# Side-chain swaps in a minibinder for an AMMECR1 domain-containing protein

Target, an AMMECR1 domain-containing protein from the Parcubacteria group: MNAPAKLAKMVAEYYVKTQTAPDLSGQQPAELLLQRACYVYLYQKPGQRLRAVFGRPLPQCNNLAQEITANTIAAISQSKHITIRRADLSSISYSVAVLDAVQRINDYHHLDPHRYGLYLLSDQGKTSVILPQRPGIETAQDQFATALRESGINLRQEAISLYRFGVQYYD

Starting minibinder: MIDLNDPFMLVRLSILISKGGFSLEEINKIIQELSDESLFKVLKAYDEFRDSGDFSEEAQKEFVRKYRKIIEEALQ

Folding the sequences together gives this model.
């Protein structure tokens, strides 16, 4: 029953075959009509090697179906360095991370890398997103330090805002 | 040696400063305005508290009081 992953698969196959976005009008399950951010992952079978990923922590579309469609196409179109061809489609598996609305936090006690992702933003426009349960991250300190390292933010020179968010995976 | 270019050290400092009751906005300002020496004193005070092995409520209150004093004096 995995509606987000089924949609990602349909969109990817349609886009690779036609080089156009599929028409979604009048067809979407109710769960895909809520406005949500997402990340779309395309993995190579067997072994689950990551072939493509795209997402954003804030929704850019009116609903999740549109968000999944746009992000799947973006994941594939960025692949000018990692090309996904029609012959590859049978060996691709899909995972969709659907995000809850980000919640600004003012207290580091609200960080919990098991339960929540972290969206970090600086006053100089640098950002990082760390999803929950990321391998190698055990503590709030690990999650926060990883986010700083990946964004290049220097706390001595930049003010930050912290947001947390829940994630549901579909695959 | 403390490396204030290491994100882990700055995260550790941010979390320690929050234990003094400062908001994230205040922590952002404190991290940017305090000298390296003052930030090192905050870390040293925490290390001494941790190494003492005394995590009683009274010891925690004393650590918070000492730590707030370091920051307040440094911001004068």
């Amino acid at each position: 029953m995995n509606a987000p992953a089924k949609l990602a698969k349909m969109v990817a196959e349609y886009y690779v075959k036609t080089q156009t976005a599929p028409d979604l009008s009048g067809q979407q399950p109710a769960e895909l009509l809520l406005q949500r951010a997402c990340y779309v992952y395309l993995y190579q079978k067997p072994g689950q090697r990551l072939r493509a990923v795209f997402g954003r922590p804030l929704p850019q579309c009116n609903n999740l179906a549109q968000e999944i469609t746009a992000n799947t196409i973006a994941a594939i179109s960025q692949s000018k360095h990692i090309t996904i061809r029609r012959a590859d489609l049978s060996s691709i598996s899909y995972s969709v991370a659907v995000l809850d609305a980000v919640q600004r936090i003012n207290d580091y006690h609200h960080l919990d890398p098991h339960r929540y992702g972290l969206y970090l933003l600086s006053d100089q426009g640098k950002t990082s997103v760390i999803l929950p349960q990321r391998p190698g991250i055990e503590t709030a300190q690990d999650q926060f330090a990883t986010a700083l390292r990946e964004s290049g933010i220097n706390l001595r020179q930049e003010a930050i805002s912290l947001y947390r968010f829940g994630v549901q995976y579909y695959d | 040696m403390i490396d204030l270019n290491d994100p882990f050290m700055l995260v550790r400092l941010s979390i320690l400063i929050s234990k003094g009751g400062f908001s994230l906005e205040e922590i952002n300002k404190i991290i940017q305005e305090l000298s390296d020496e003052s930030l090192f004193k905050v870390l040293k005070a925490y290390d001494e508290f941790r190494d003492s092995g005394d995590f009683s409520e009274e010891a925690q209150k004393e650590f918070v009081r000492k730590y707030r004093k370091i920051i307040e004096e440094a911001l004068q």

All structures here are predictions, and every verdict on binding is computed from the modelled interface rather than measured.

## The contact faces of the binder's helices

The first candidate makes the binder swaps L10F, N28D, Q32N and D36P, and predicted binding is greatly reduced. In the starting design, Leu10 packs against target Leu155 and Arg156, Asn28 and Gln32 hydrogen-bond to the target backbone at Ile160 and Glu158, and Asp36 forms a salt bridge with target Arg156. Proline cannot supply that charge, but with no reliable pose, no single swap can be blamed.

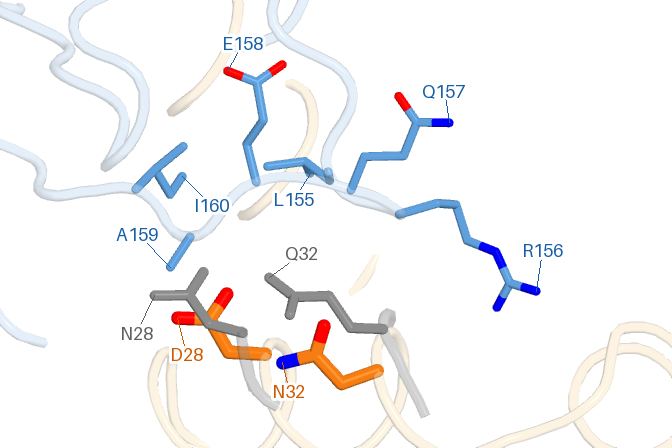
Q32N and N28D overlaid on the earlier pose near target Leu155 to Ile160, with old side chains gray, new ones orange and target residues blue. Here and below, any dashes link polar atoms that lie close in one sampled model; the text counts only contacts that most of the models share.

With P7W and L24R, predicted binding is again sharply reduced, and the placement is uncertain. Pro7 only grazes target Ala145 and Leu148, while Leu24 rests on target Asn106, Tyr108 and Leu162. A charged arginine may suit that largely nonpolar patch poorly.

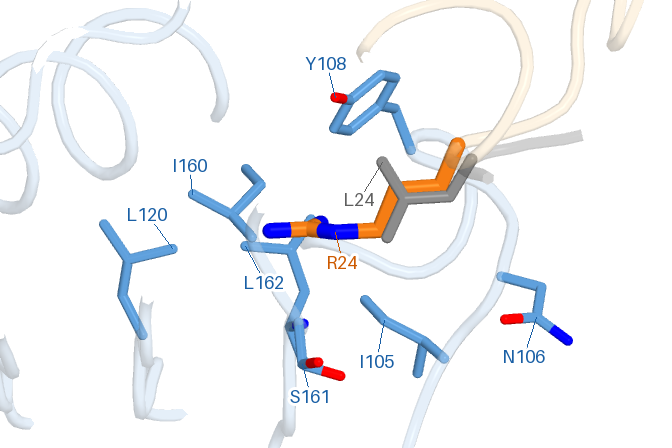
L24R overlaid on the earlier pose near target Asn106, Tyr108 and Leu162.

F8K with I15L leaves predicted binding essentially unchanged. Leu15 packs against target Tyr108 and Gln141 as isoleucine does, and position 8 touches the target only lightly with either residue. The starting design remains the best design so far.

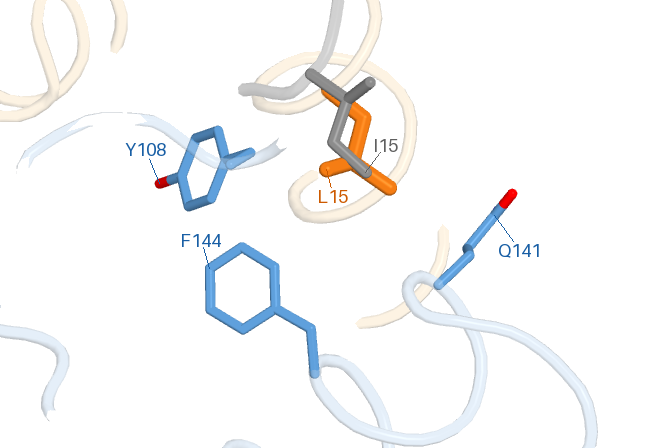
I15L beside target Tyr108, Gln141 and Phe144.

Next come L10N and S23A, and predicted binding is much reduced, with no dependable pose. Loop residue Ser23 merely brushes target Asn106, so the likelier cause is a polar amide replacing the leucine against target Leu155 and Arg156.

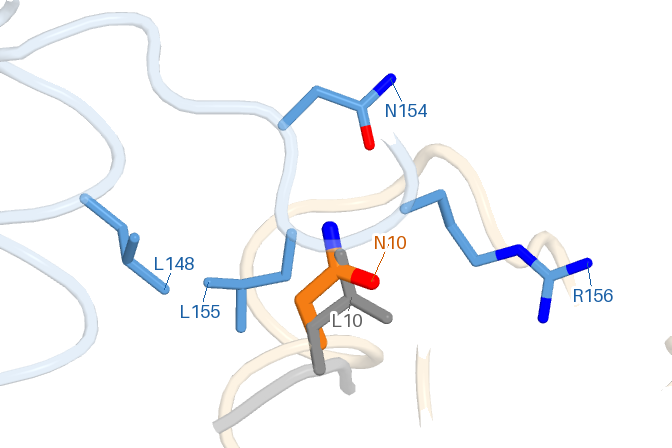
L10N near target Leu148, Leu155 and Arg156.

Combining L4M, V11F, Q32N and L39F strongly reduces predicted binding and gives no trustworthy placement. Val11 nestles against target Gln141, Phe144, Ala145 and Leu148, where a ring may not fit. The swaps also shorten Gln32 and alter Leu4 and Leu39, both beside target Arg156.

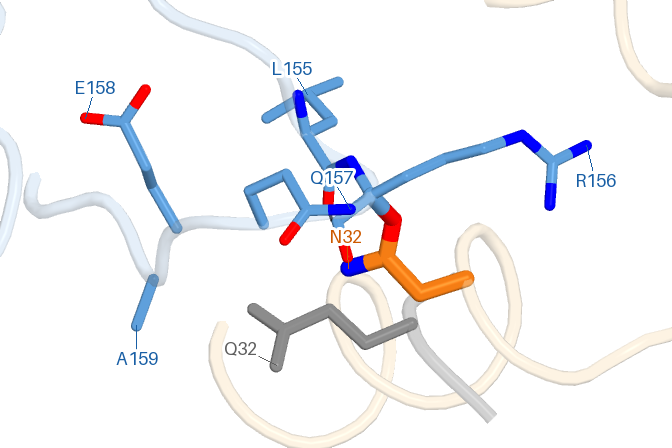
Q32N beside target Leu155 to Ala159.

For L24W with L39S, predicted binding is heavily reduced, and the pose is unresolved. Tryptophan may be too bulky for the patch around target Tyr108, while serine offers little to replace the packing of Leu39 against target Arg156.

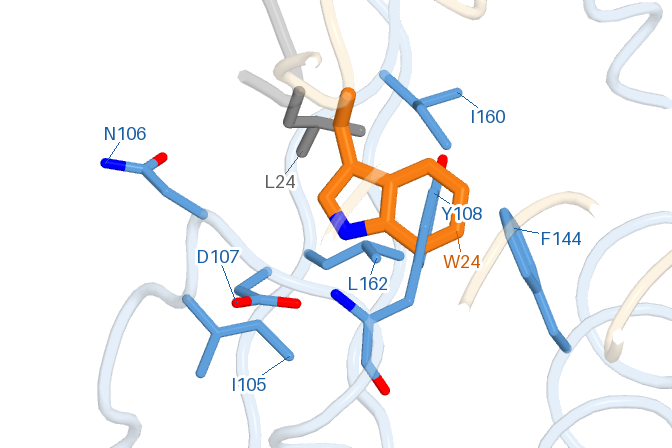
L24W overlaid on the earlier pose near target Tyr108, Ile160 and Leu162.

## Around target Tyr108 and the Arg156 loop

The candidate with L4V, S18N, L24F and N28Q shows greatly improved predicted binding. Phe24 keeps leucine's partners and also reaches target Ile160. Asn18 adds a backbone hydrogen bond to its packing on target Tyr108. Gln28 keeps the bond to target Ile160 but loses the packing on Ala159, and Val4 stays peripheral. Binder Gln32 also gains a bond to the target's Leu155 backbone. Fuller packing and new hydrogen bonds plausibly share the credit, and all four swaps enter the best design so far.

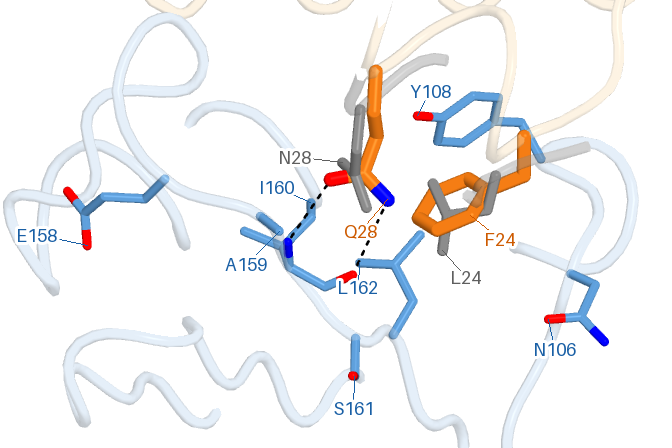
L24F and N28Q near target Tyr108, Ala159, Ile160 and Leu162.

On this new background, V11L, F24M, Q32W and D36E leave predicted binding far reduced, without a credible pose. The swaps enlarge the residue against target Phe144, remove the ring beside Tyr108, give up Gln32's hydrogen bonds and lengthen the acid paired with Arg156. Their effects cannot be separated.

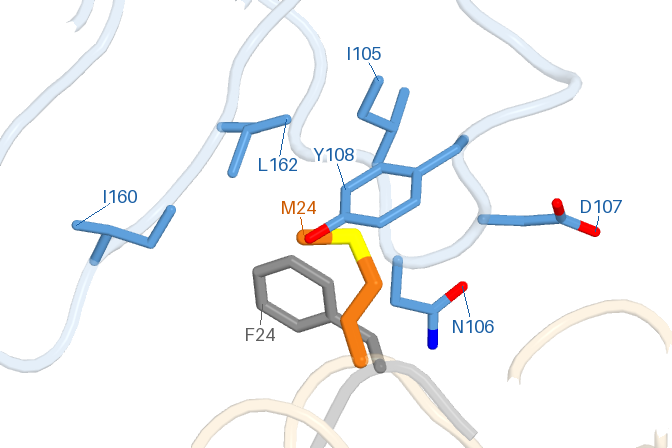
F24M near target Tyr108, Ile160 and Leu162.

F8W and L10V together reduce predicted binding substantially. In the best design so far, Phe8 lies on target Ala145 and Arg149, whereas Trp8 lies on Asp142 and Ala145. The shorter Val10 meets target Phe144 instead of Leu155 and Arg156, so helix 1 may be losing a useful hold on that loop.

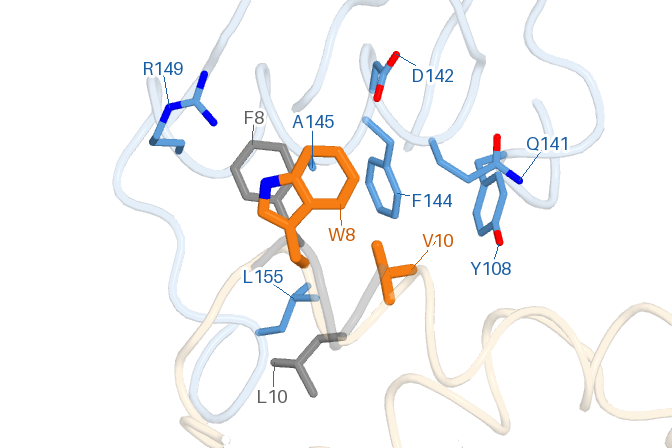
F8W and L10V near target Asp142, Phe144, Ala145, Arg149 and Leu155.

E33N alone improves predicted binding and is carried forward. Neither glutamate nor asparagine at this helix 2 position steadily touches the target. Elsewhere, binder Asn5 gains a hydrogen bond to target Asn154, while Ile27 stops packing on target Tyr108, and Ile31 and Gln32 lose hydrogen bonds to target Arg156 and Leu155, respectively. These mixed changes do not explain the gain.

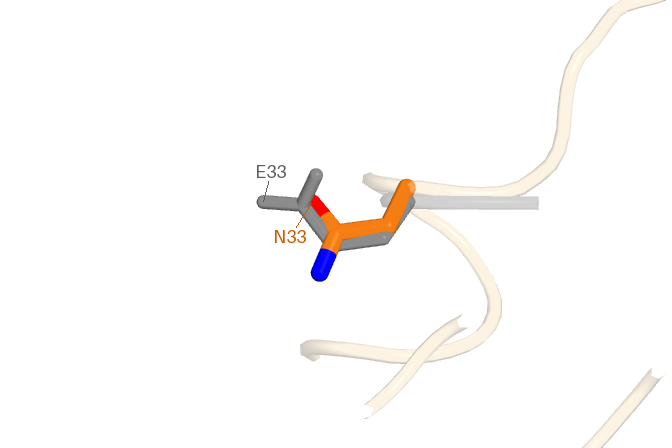
E33N, with no target residue close enough to draw.

Adding N18H and Q32L gives improved predicted binding. His18 still packs against target Tyr108 and hydrogen-bonds to Asp107. Leu32 gives up glutamine's bond to the target's Glu158 backbone but lies along Arg156, Gln157 and Glu158, whose side chains have nonpolar stems that a leucine can cover. Binder Gln28 also now packs on target Ala159. Either swap could be responsible, and both join the best design so far.

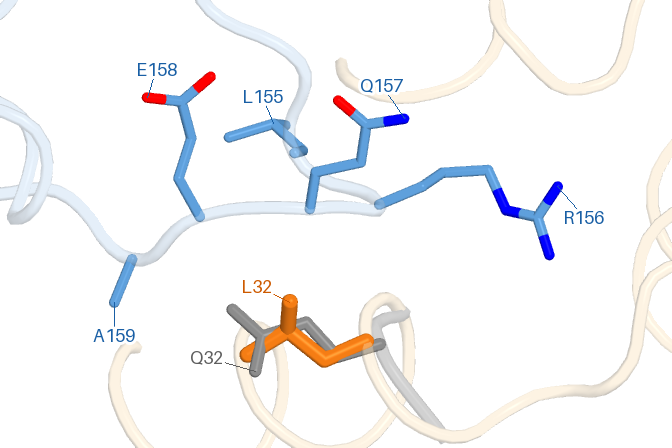
Q32L beside target Arg156, Gln157 and Glu158.

## The binder's N-terminal region and its partners across the interface

With N5G, F8I, L10F and F24S, predicted binding is severely reduced, and no pose can be trusted. Glycine has no side chain to bond with target Asn154, and serine cannot cover the patch that Phe24 occupies. Helix 1's packing against target Arg149 and Leu155 may suffer too.

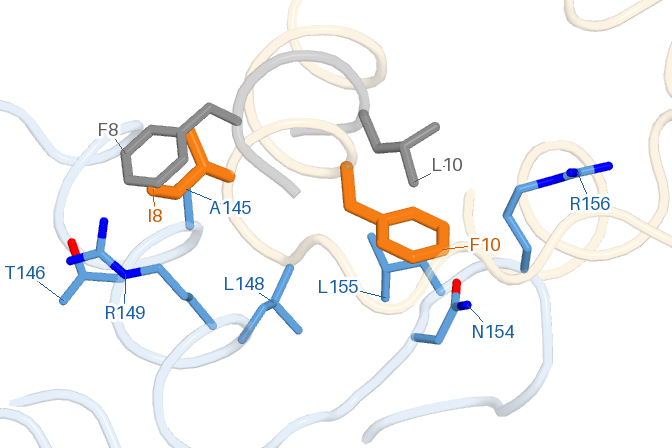
F8I and L10F overlaid on the earlier pose near target Ala145, Arg149, Leu155 and Arg156.

N5Y paired with L32D brings a large reduction in predicted binding and no settled pose. Tyrosine removes the amide that bonds to target Asn154. Aspartate replaces leucine's packing surface with a negative charge near target Glu158, which may repel it.

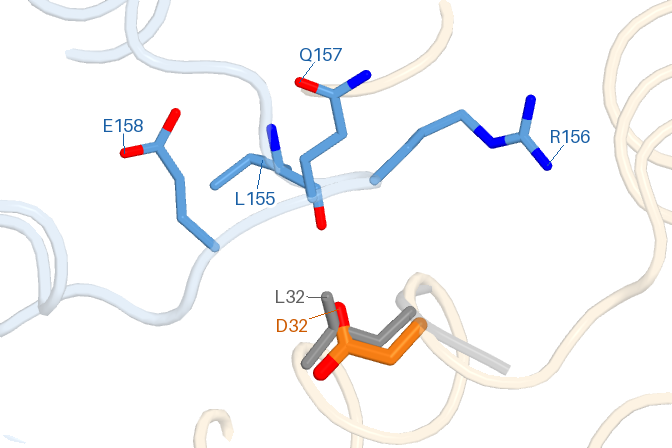
L32D overlaid on the earlier pose near target Arg156, Gln157 and Glu158.

Predicted binding for R12Q with F24L is reduced. Arg12's salt bridge with target Asp142 disappears, and Gln12 finds no steady partner. Leu24 packs on target Asn106, Asp107 and Tyr108 but misses Ile160 and Leu162. Binder Ser14 gains packing on target Tyr108, while Pro7 and Phe8 leave target Arg149 and Gln28 leaves Ala159. The lost charge pair and the smaller side chain at 24 probably both matter.

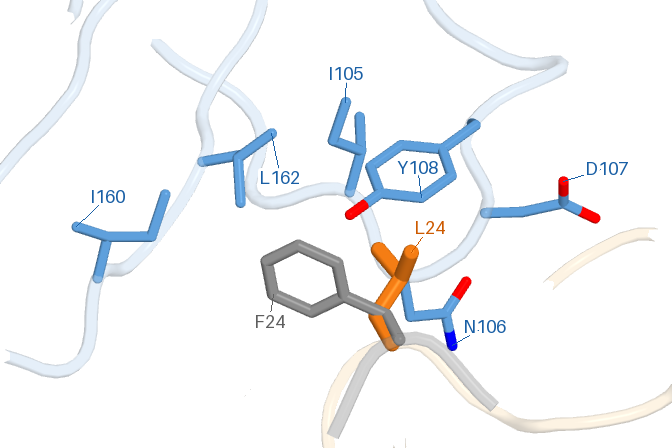
F24L near target Asn106, Tyr108, Ile160 and Leu162.

When F24L is paired with S14N instead, predicted binding is reduced steeply, and the placement is doubtful. Ser14 only skims target Tyr108. Since the previous candidate holds a pose with Leu24, the larger asparagine may add to the harm by crowding that tyrosine.

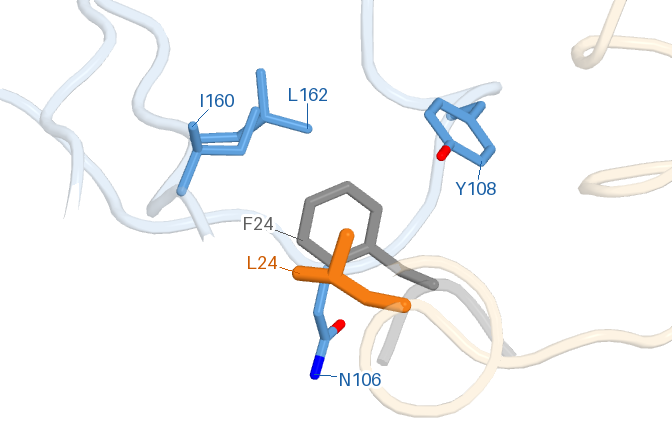
F24L overlaid on the earlier pose near target Asn106, Tyr108, Ile160 and Leu162.

V4Q and D36Q leave predicted binding greatly reduced. The binder adopts a different pose, with Gln4 and Gln36 hydrogen-bonding to the target backbone at Pro135 and Gly136, respectively. Val4 hardly touches target Arg156 in the earlier pose, whereas Asp36 forms a salt bridge with it, so losing that charge is the likelier trigger.

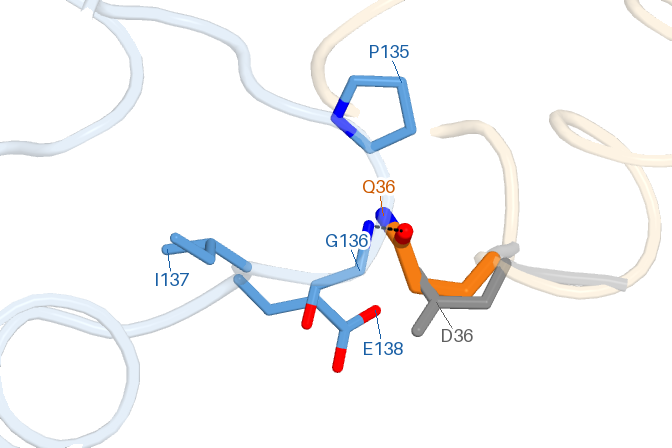
D36Q near target Pro135 to Glu138, with the old binder overlaid on the candidate's pose.

With N5R alone, predicted binding is reduced. Arg5 makes no lasting contact, so the hydrogen bond to target Asn154 is gone. Binder Leu10 also stops packing on target Arg156, though Ile31 regains its backbone bond there. A short, neutral amide appears to suit this site better than a long, charged side chain.

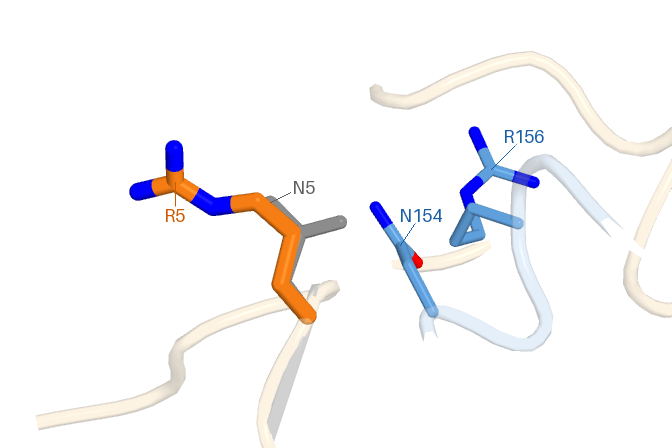
N5R near target Asn154 and Arg156.

## What the target wants

The best design overall carries L4V, S18H, L24F, N28Q, Q32L and E33N. Its predicted binding is greatly improved over the start, and its interface is modelled with confidence.

Final sequence: MIDVNDPFMLVRLSILIHKGGFSFEEIQKIILNLSDESLFKVLKAYDEFRDSGDFSEEAQKEFVRKYRKIIEEALQ

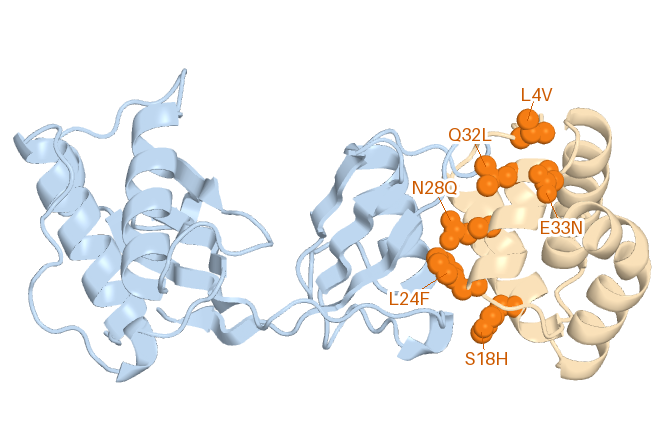
The final complex, with the target pale blue, the binder pale orange and side chains that differ from the start as orange spheres.

Around target Tyr108, the predictions favor phenylalanine at binder position 24, reaching Ile160 and Leu162, with isoleucine or leucine at 15 and histidine at 18 to bond with Asp107. Along the target's helix from Gln141 to Arg149, they favor a compact Val11, packing from Pro7 and Phe8, and Arg12 opposite Asp142.

At the target's Arg156 loop, they favor nonpolar Leu10, Ile31, Leu32 and Leu39, the Asp36 salt bridge and a backbone hydrogen bond from Leu34. Asn5 and Gln28 flank these with hydrogen bonds to target Asn154 and Ile160. Asn33 is preferred to glutamate despite making no steady contact.

The predictions disfavor replacing Asn5, Leu10 or Asp36, enlarging Val11 or Ser14, putting an acid at 32, and placing charged, small or very bulky residues at 24. Only E33N and N5R are tested singly, so the other preferences are inferred from combined swaps and modelled contacts.